Q: The target is a globin-sensor domain-containing protein from Hyphomicrobiales.

Target sequence: MASGVNKVRREHIDIWANPDDITTDVRDRLWFFISRDVDMIMDKFYARINKSNLSYLLNGVDLERLKEKQKSHWRRLILYRMDENYDLRLKNMHAYHVKVGLHHGHYISGYFMFMNLFQKSILKRVAGPKQAYEMIVALQSIISEDITRALGVNNYTAEDTA

Starting minibinder: SEEEEYRRQRAKFSRNAKRLIAEMGVSPLLAELIYMQVMLLHDIGAERGAWDSDLDDDELRDLLNATKKLFSIAIKALGGKDKEYYLSVVNN

Here is the predicted structure of the unmutated complex.
């Protein structure tokens, strides 16, 4: 008694499993909080990379241009639906990471660093637990989908997550 | 005291999180990563008053499931790296 799509349904998480289900109001609030710190967040992120064994990745890089591209990516990802323009941006971003030799592990680490910095920014400013819960779940869902599409890892089936 | 109340609230949140994570039936590595991340969120939020009341079970389960999705993707992409590697990613 199985359908061909039971895998997807069994692992679909209700509220924010698809970033396209996140309302414009929630997306606007996420960016409202994050944008207050976004320049400081970029500075912290690249400072951490520069102090790590990954500092070689920044050799010869126009860092200010990279920070601007990074801010533009996050702004568009948070505010807008994942559409045809998103797919084109993702291809370009992936091509850039391949060009600079960024390994999957380091790419994932970068997403988690940004996630933690964004979460700190949000938690400093939310009014109470319900807003905090809503914002954090939405942010994590948005980031999960971006990672999935960027790396071609698009499932968390029972055999993958159990 | 205020410190005693924080410890009590944190212990309650930890027990609820562990109970619900156990219900998810995930691997020990994934369970630990989920737990560490949500405790970090609790500690940051509690300091700012944003996370000082209990989430109900449905809300906490939603948070845990979203966190599970993140780490499941990371584990798949990274080939099951050990706990210390993932903690370095999370704890910055």
């Amino acid at each position: 008694m199985a359908s061909g799509v039971n895998k997807v349904r069994r692992e679909h998480i209700d509220i924010w499993a698809n970033p396209d289900d996140i309302t414009t109001d929630v997306r606007d609030r996420l960016w409202f909080f994050i944008s207050r710190d976004v320049d400081m967040i970029m500075d912290k992120f690249y400072a951490r990379i520069n102090k790590s064994n990954l500092s070689y990745l920044l050799n010869g890089v126009d860092l200010e241009r990279l920070k601007e591209k990074q801010k533009s990516h996050w702004r568009r990802l948070i505010l807008y639906r994942m559409d045809e323009n998103y797919d084109l941006r993702l291809k370009n971003m992936h091509a850039y990471h391949v060009k600079v030799g960024l390994h999957h592990g380091h790419y994932i680490s970068g997403y988690f660093m940004f996630m933690n910095l964004f979460q700190k920014s949000i938690l400093k400013r939310v009014a109470g637990p319900k807003q905090a819960y809503e914002m954090i779940v939405a942010l994590q869902s948005i980031i999960s989908e971006d990672i999935t599409r960027a790396l071609g890892v698009n499932n968390y089936t029972a055999e993958d997550t159990a | 005291s205020e410190e005693e109340e924080y410890r009590r609230q944190r212990a309650k949140f930890s027990r609820n999180a562990k109970r619900l994570i156990a219900e998810m039936g995930v691997s020990p590595l994934l369970a630990e990563l989920i737990y560490m991340q949500v405790m970090l969120l609790h500690d940051i939020g509690a300091e700012r008053g944003a996370w000082d009341s209990d989430l109900d079970d449905d809300e906490l389960r939603d948070l845990l499931n979203a966190t599970k999705k993140l780490f499941s993707i990371a584990i798949k992409a990274l080939g099951g790296k050990d706990k210390e590697y993932y903690l370095s990613v999370v704890n910055n």

A: All structures and binding outcomes here are computed predictions, not measurements.

Q: What does S to T at binder position 72 do?

A: It is predicted to weaken binding. In helix 3, S72 only grazes target T161, and the threonine variant cannot be placed reliably. Threonine's branched side chain may suit the helix less well.

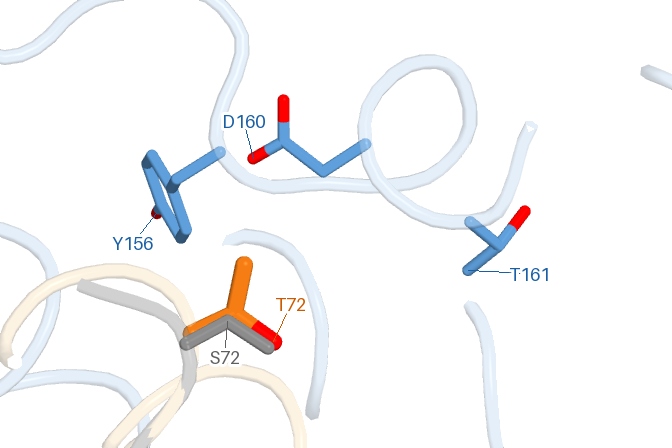
S to T at position 72 near target Y156, D160 and T161, with the old side chain gray, the new one orange and target residues blue. In every panel, a dashed line is a polar contact in that particular model; only those that persist from model to model count as bonds in the text.

Q: And L to F at position 78?

A: Predicted affinity holds about level, so leucine stays. This helix 3 side chain trades packing against target I108 for G105, apparently an even exchange.

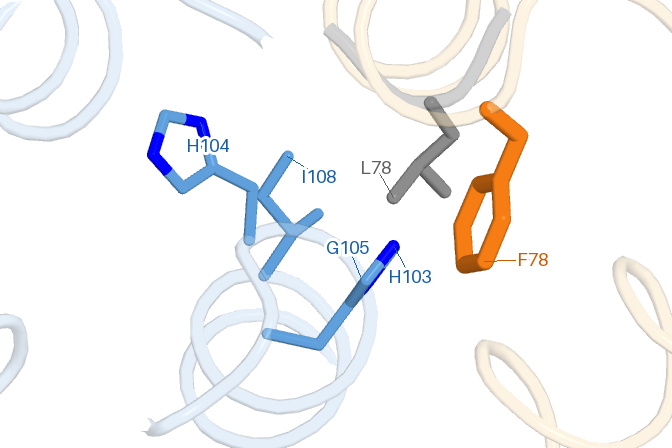
L to F at position 78, near target G105 and I108.

Q: What about L to T at position 30 with A to Y at position 66?

A: The pair scores below the working design. L30 in helix 2 brushes target T161, while A66 in helix 3 lies lightly against target V137, Q140 and S144. Tyrosine may crowd that spot, but the variant's placement is uncertain and neither edit is tested alone.

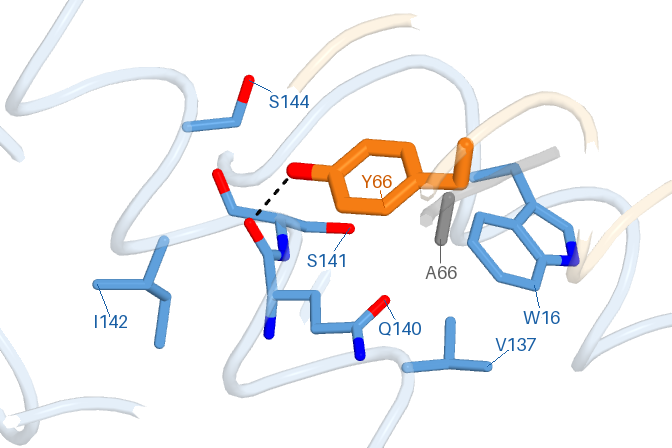
A to Y at position 66, near target V137, Q140 and S144.

Q: How about W to F at position 51 with L to F at position 70?

A: Predicted binding hardly changes, and neither is kept. Loop residue 51 retains target A132 and Y133 but loses L123. In helix 3, residue 70 keeps target F112 and M115, swaps Q140 and I143 for Y111 and I147, and forms a backbone hydrogen bond with S144. Both positions stay hydrophobic, which may explain the tolerance.

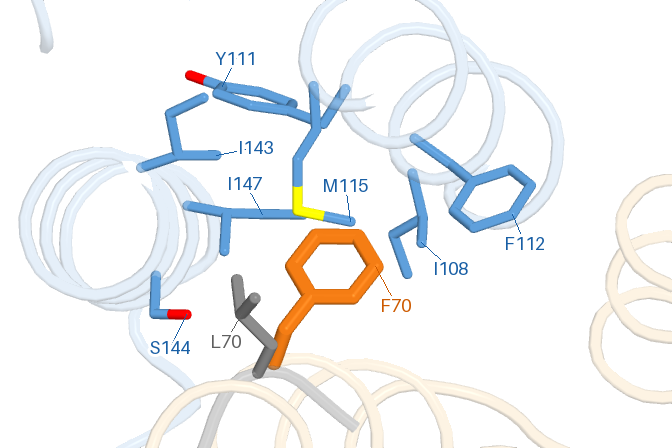
L to F at position 70, near target Y111, F112, M115 and I147.

Q: What happens with S to I at position 27?

A: Predicted affinity falls sharply. Loop residue S27 only skims target T161 and A162, and no reliable complex emerges with isoleucine. Such faint contacts do not explain the drop; perhaps serine helps shape the binder's loop.

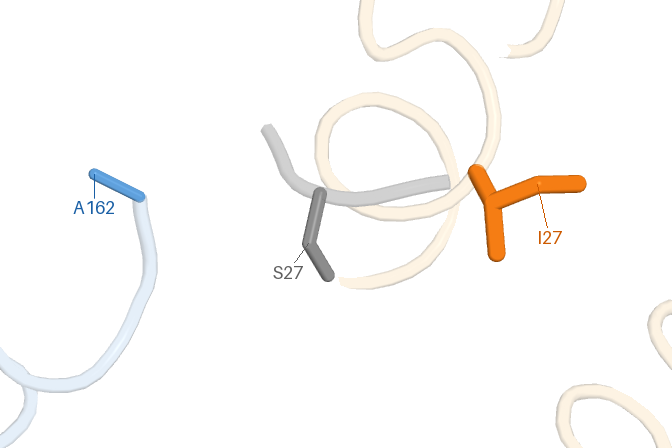
S to I at position 27, overlaid on the earlier design's pose near target A162.

Q: And R to Y at position 48 with D to T at position 62?

A: This step is predicted to strengthen binding greatly, and both edits enter the working design. In helix 2, R48 rests against target K124, whereas tyrosine also covers L123. In helix 3, threonine gives up aspartate's hydrogen bond to target Y133 but still packs there and adds V137. Binder W51 also gains target P129. Replacing charges with nonpolar surface plausibly suits these patches, though the credit cannot be divided.

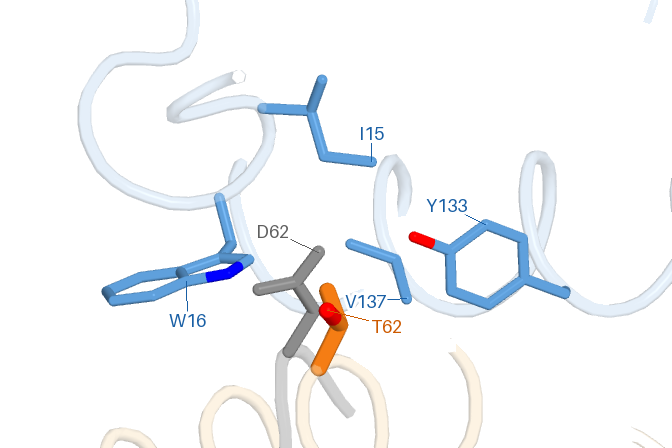
D to T at position 62, near target Y133 and V137.

Q: What does Y to E at position 86 do?

A: It scores about level with the working design and is not kept. Y86 in helix 4 grazes target G105, I108 and S109, while glutamate makes no lasting contact. Those light touches seem to contribute little.

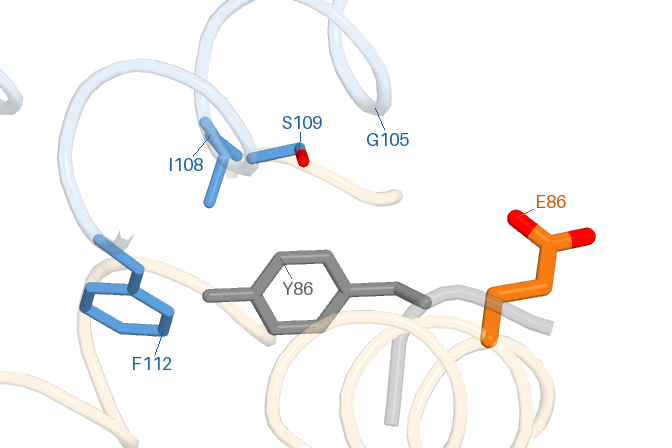
Y to E at position 86, near target G105, I108 and S109.

Q: What about L to F at position 70 with V to Q at position 90?

A: Together they are predicted to destabilize the complex severely. Residue 70 keeps target M115 but shifts from Q140, I143 and S144 to Y111, F112 and I147. Binder L41 loses target I136, and binder A74 loses target F112. In helix 4, residue 90 still meets that aromatic ring, now with a polar side chain. Since F70 is tolerated in the earlier pairing, glutamine may be responsible, but the binder also differs elsewhere.

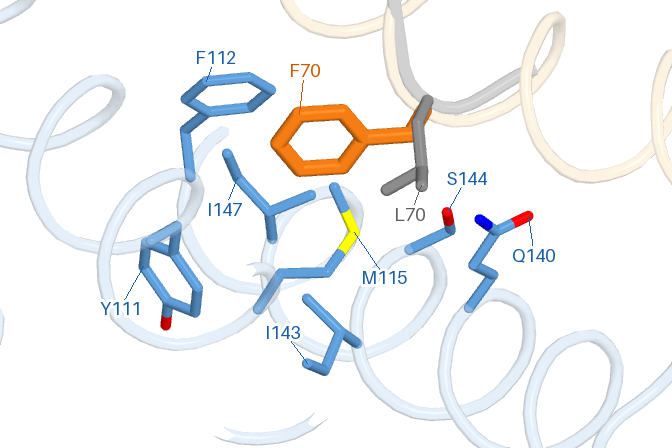
L to F at position 70, near target F112, M115, I143 and I147.

Q: And L to N at position 70?

A: It scores far below the working design. Leucine fits against target M115, Q140, I143 and S144; asparagine reaches only F112 and S144. A short polar amide probably makes a poor partner for the hydrophobic methionine and isoleucine.

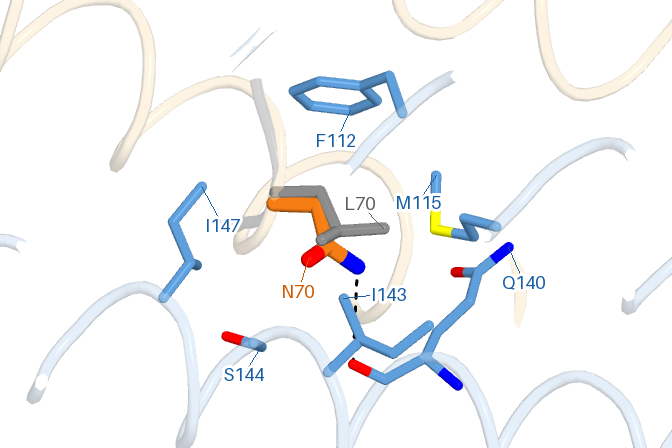
L to N at position 70, near target F112, M115, I143 and S144.

Q: How do K to M at position 69 and V to K at position 89 fare?

A: They are predicted to impair binding. K69 in helix 3 hydrogen-bonds to the backbone of target A17 and leans on S144; methionine only packs against A17. In helix 4, residue 89 loses its faint contact with target S109. Binder L70 also loses target I143, which may matter, but neither edit can be singled out.

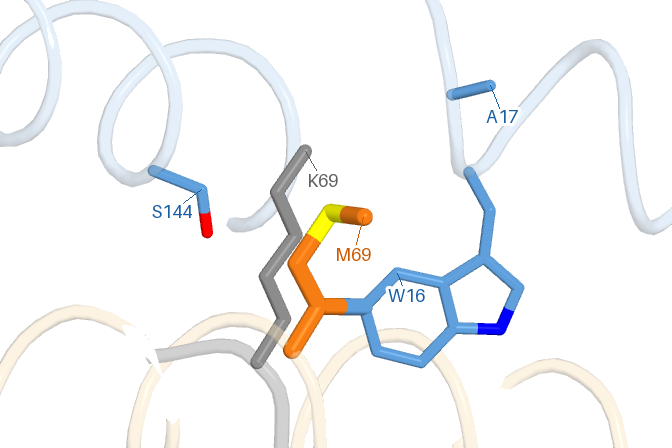
K to M at position 69, near target W16, A17 and S144.

Q: What about G to E at position 45 with N to F at position 65?

A: Predicted affinity falls steeply. G45 in helix 2 scarcely meets target L123, while glutamate packs against it, and binder Y48 loses that contact. Binder L41 and L70 also lose target I136 and I143, respectively. Residue 65 in helix 3 has no stable contact either way. Glutamate may wedge a charge into a snug hydrophobic patch, though its effect is not isolated.

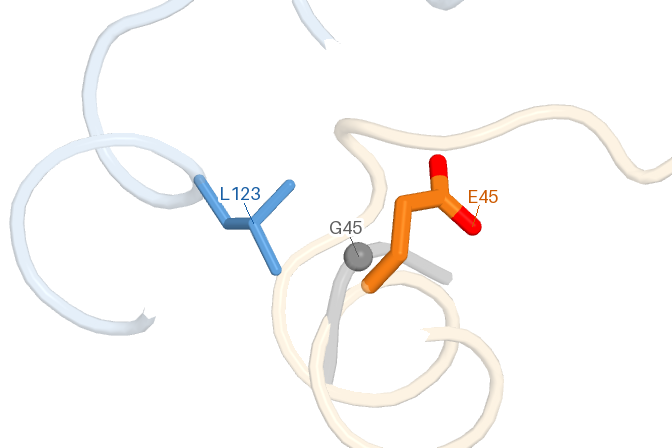
G to E at position 45, beside target L123.

Q: And L to Y at position 41 with I to L at position 73?

A: This step is predicted to weaken binding greatly. In helix 2, tyrosine keeps leucine's contacts with target Q119 and I136 and adds hydrogen bonds to Q119 and Q140. Residue 73 in helix 3 retains target S144 and I147, while target P129 passes from binder W51 to D52. These contacts do not explain the loss, though tyrosine's bulk might strain the fit.

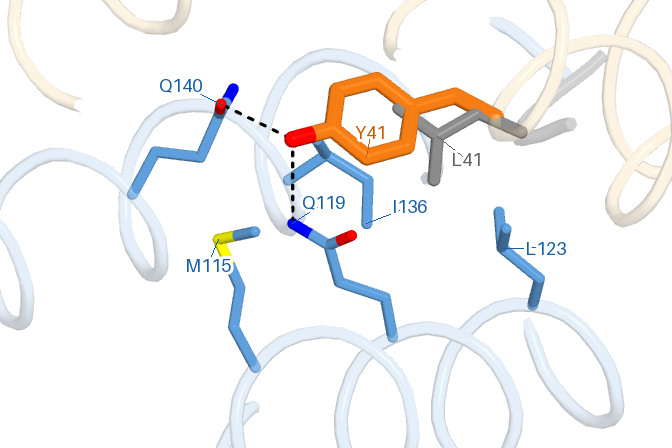
L to Y at position 41, near target Q119, I136 and Q140.

Q: What does K to T at position 69 do?

A: Predicted binding is essentially unchanged, and lysine stays. Threonine loses the hydrogen bond to target A17 and merely brushes S144, N155 and Y156. That bond therefore seems dispensable, and its loss is unlikely to explain the result of the methionine pairing.

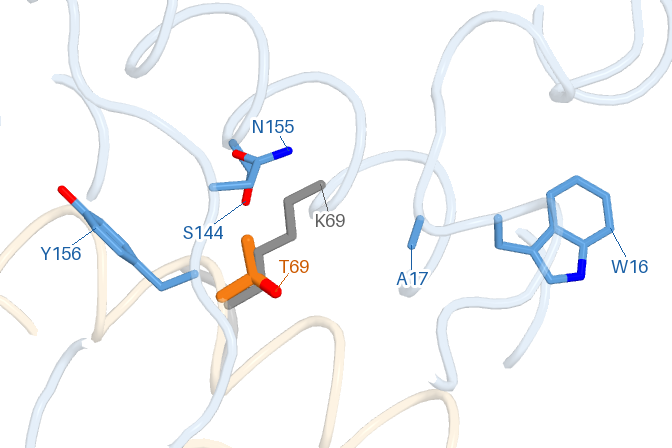
K to T at position 69, near target A17, S144, N155 and Y156.

Q: How about A to V at position 50 with D to S at position 58?

A: Predicted affinity rises, and both join the working design. Loop residue A50 only skirts the target, whereas valine packs against target V126, G128 and P129. Residue 58 in helix 3 has no persistent contact before or after. Valine probably fills spare room, although removing aspartate's charge could contribute.

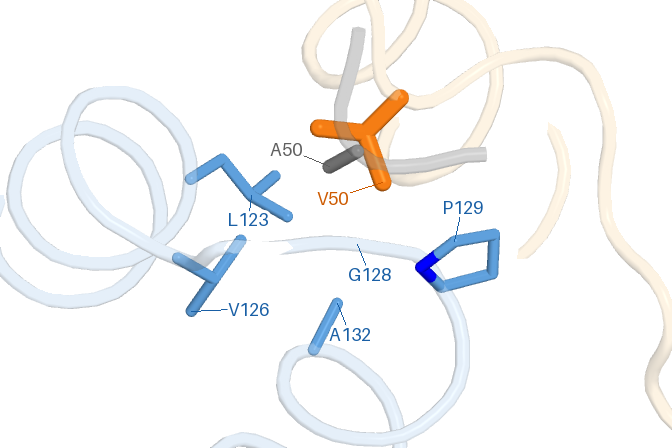
A to V at position 50, near target V126, G128 and P129.

Q: And D to V at position 82?

A: It is predicted to stabilize the complex and is kept. D82 in helix 4 has no regular target partner, but valine packs against target F112, whose ring likely prefers a nonpolar neighbor. Elsewhere, binder Q37 gains packing with target M115 and a hydrogen bond to Q119, and binder Y85 hydrogen-bonds to target H103.

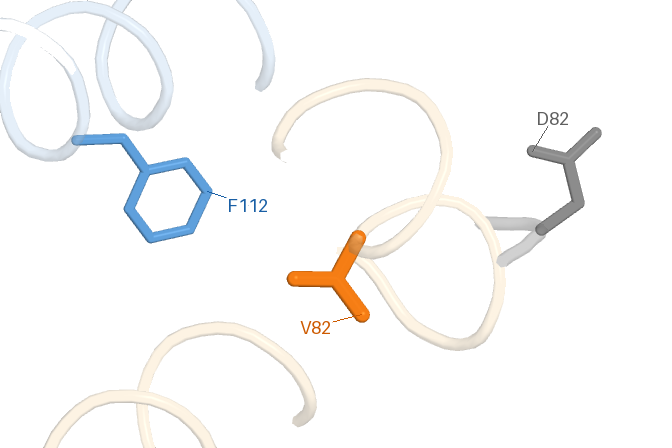
D to V at position 82 beside target F112, with the old binder overlaid on the new pose.

Q: Which design comes out best overall?

A: The one carrying Y48, V50, S58, T62 and V82. It scores far above the start, and its interface is confidently predicted.

Final sequence: SEEEEYRRQRAKFSRNAKRLIAEMGVSPLLAELIYMQVMLLHDIGAEYGVWDSDLDDSELRTLLNATKKLFSIAIKALGGKVKEYYLSVVNN

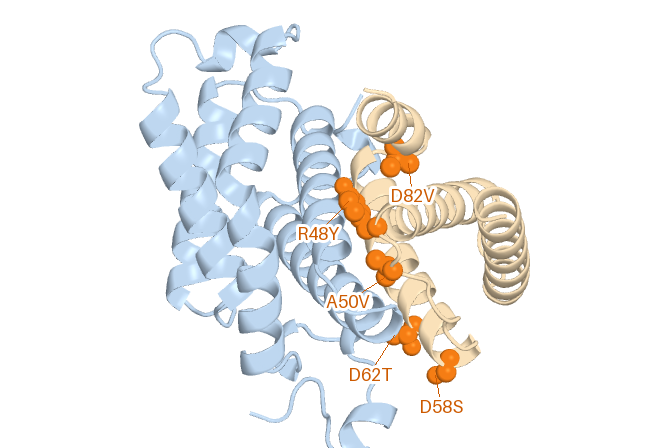
The whole final complex, with the target pale blue, the binder pale orange and side chains that differ from the start as orange spheres.

Q: What does this target want from a binder?

A: The predictions favor broad, closely fitted hydrophobic contact. Binder L70 sits on target M115 and I143, binder L41 and L63 on target I136, and binder F71, A74 and V82 on target F112. Binder Q37 and T67 supply hydrogen bonds, and binder E59 forms a salt bridge with target K130, though these polar positions go untested.

They also favor valine at 82 and, within paired edits, an aromatic at 48 against target L123 and K124, threonine at 62 against target Y133 and V137, and valine at 50 against the target loop around G128.

They disfavor polar asparagine at 70 and the branched replacements tried for S27 and S72. Less certainly, since these edits come in pairs, they argue against extra bulk at 41 and 66, a charged side chain at 45 and a polar one at 90.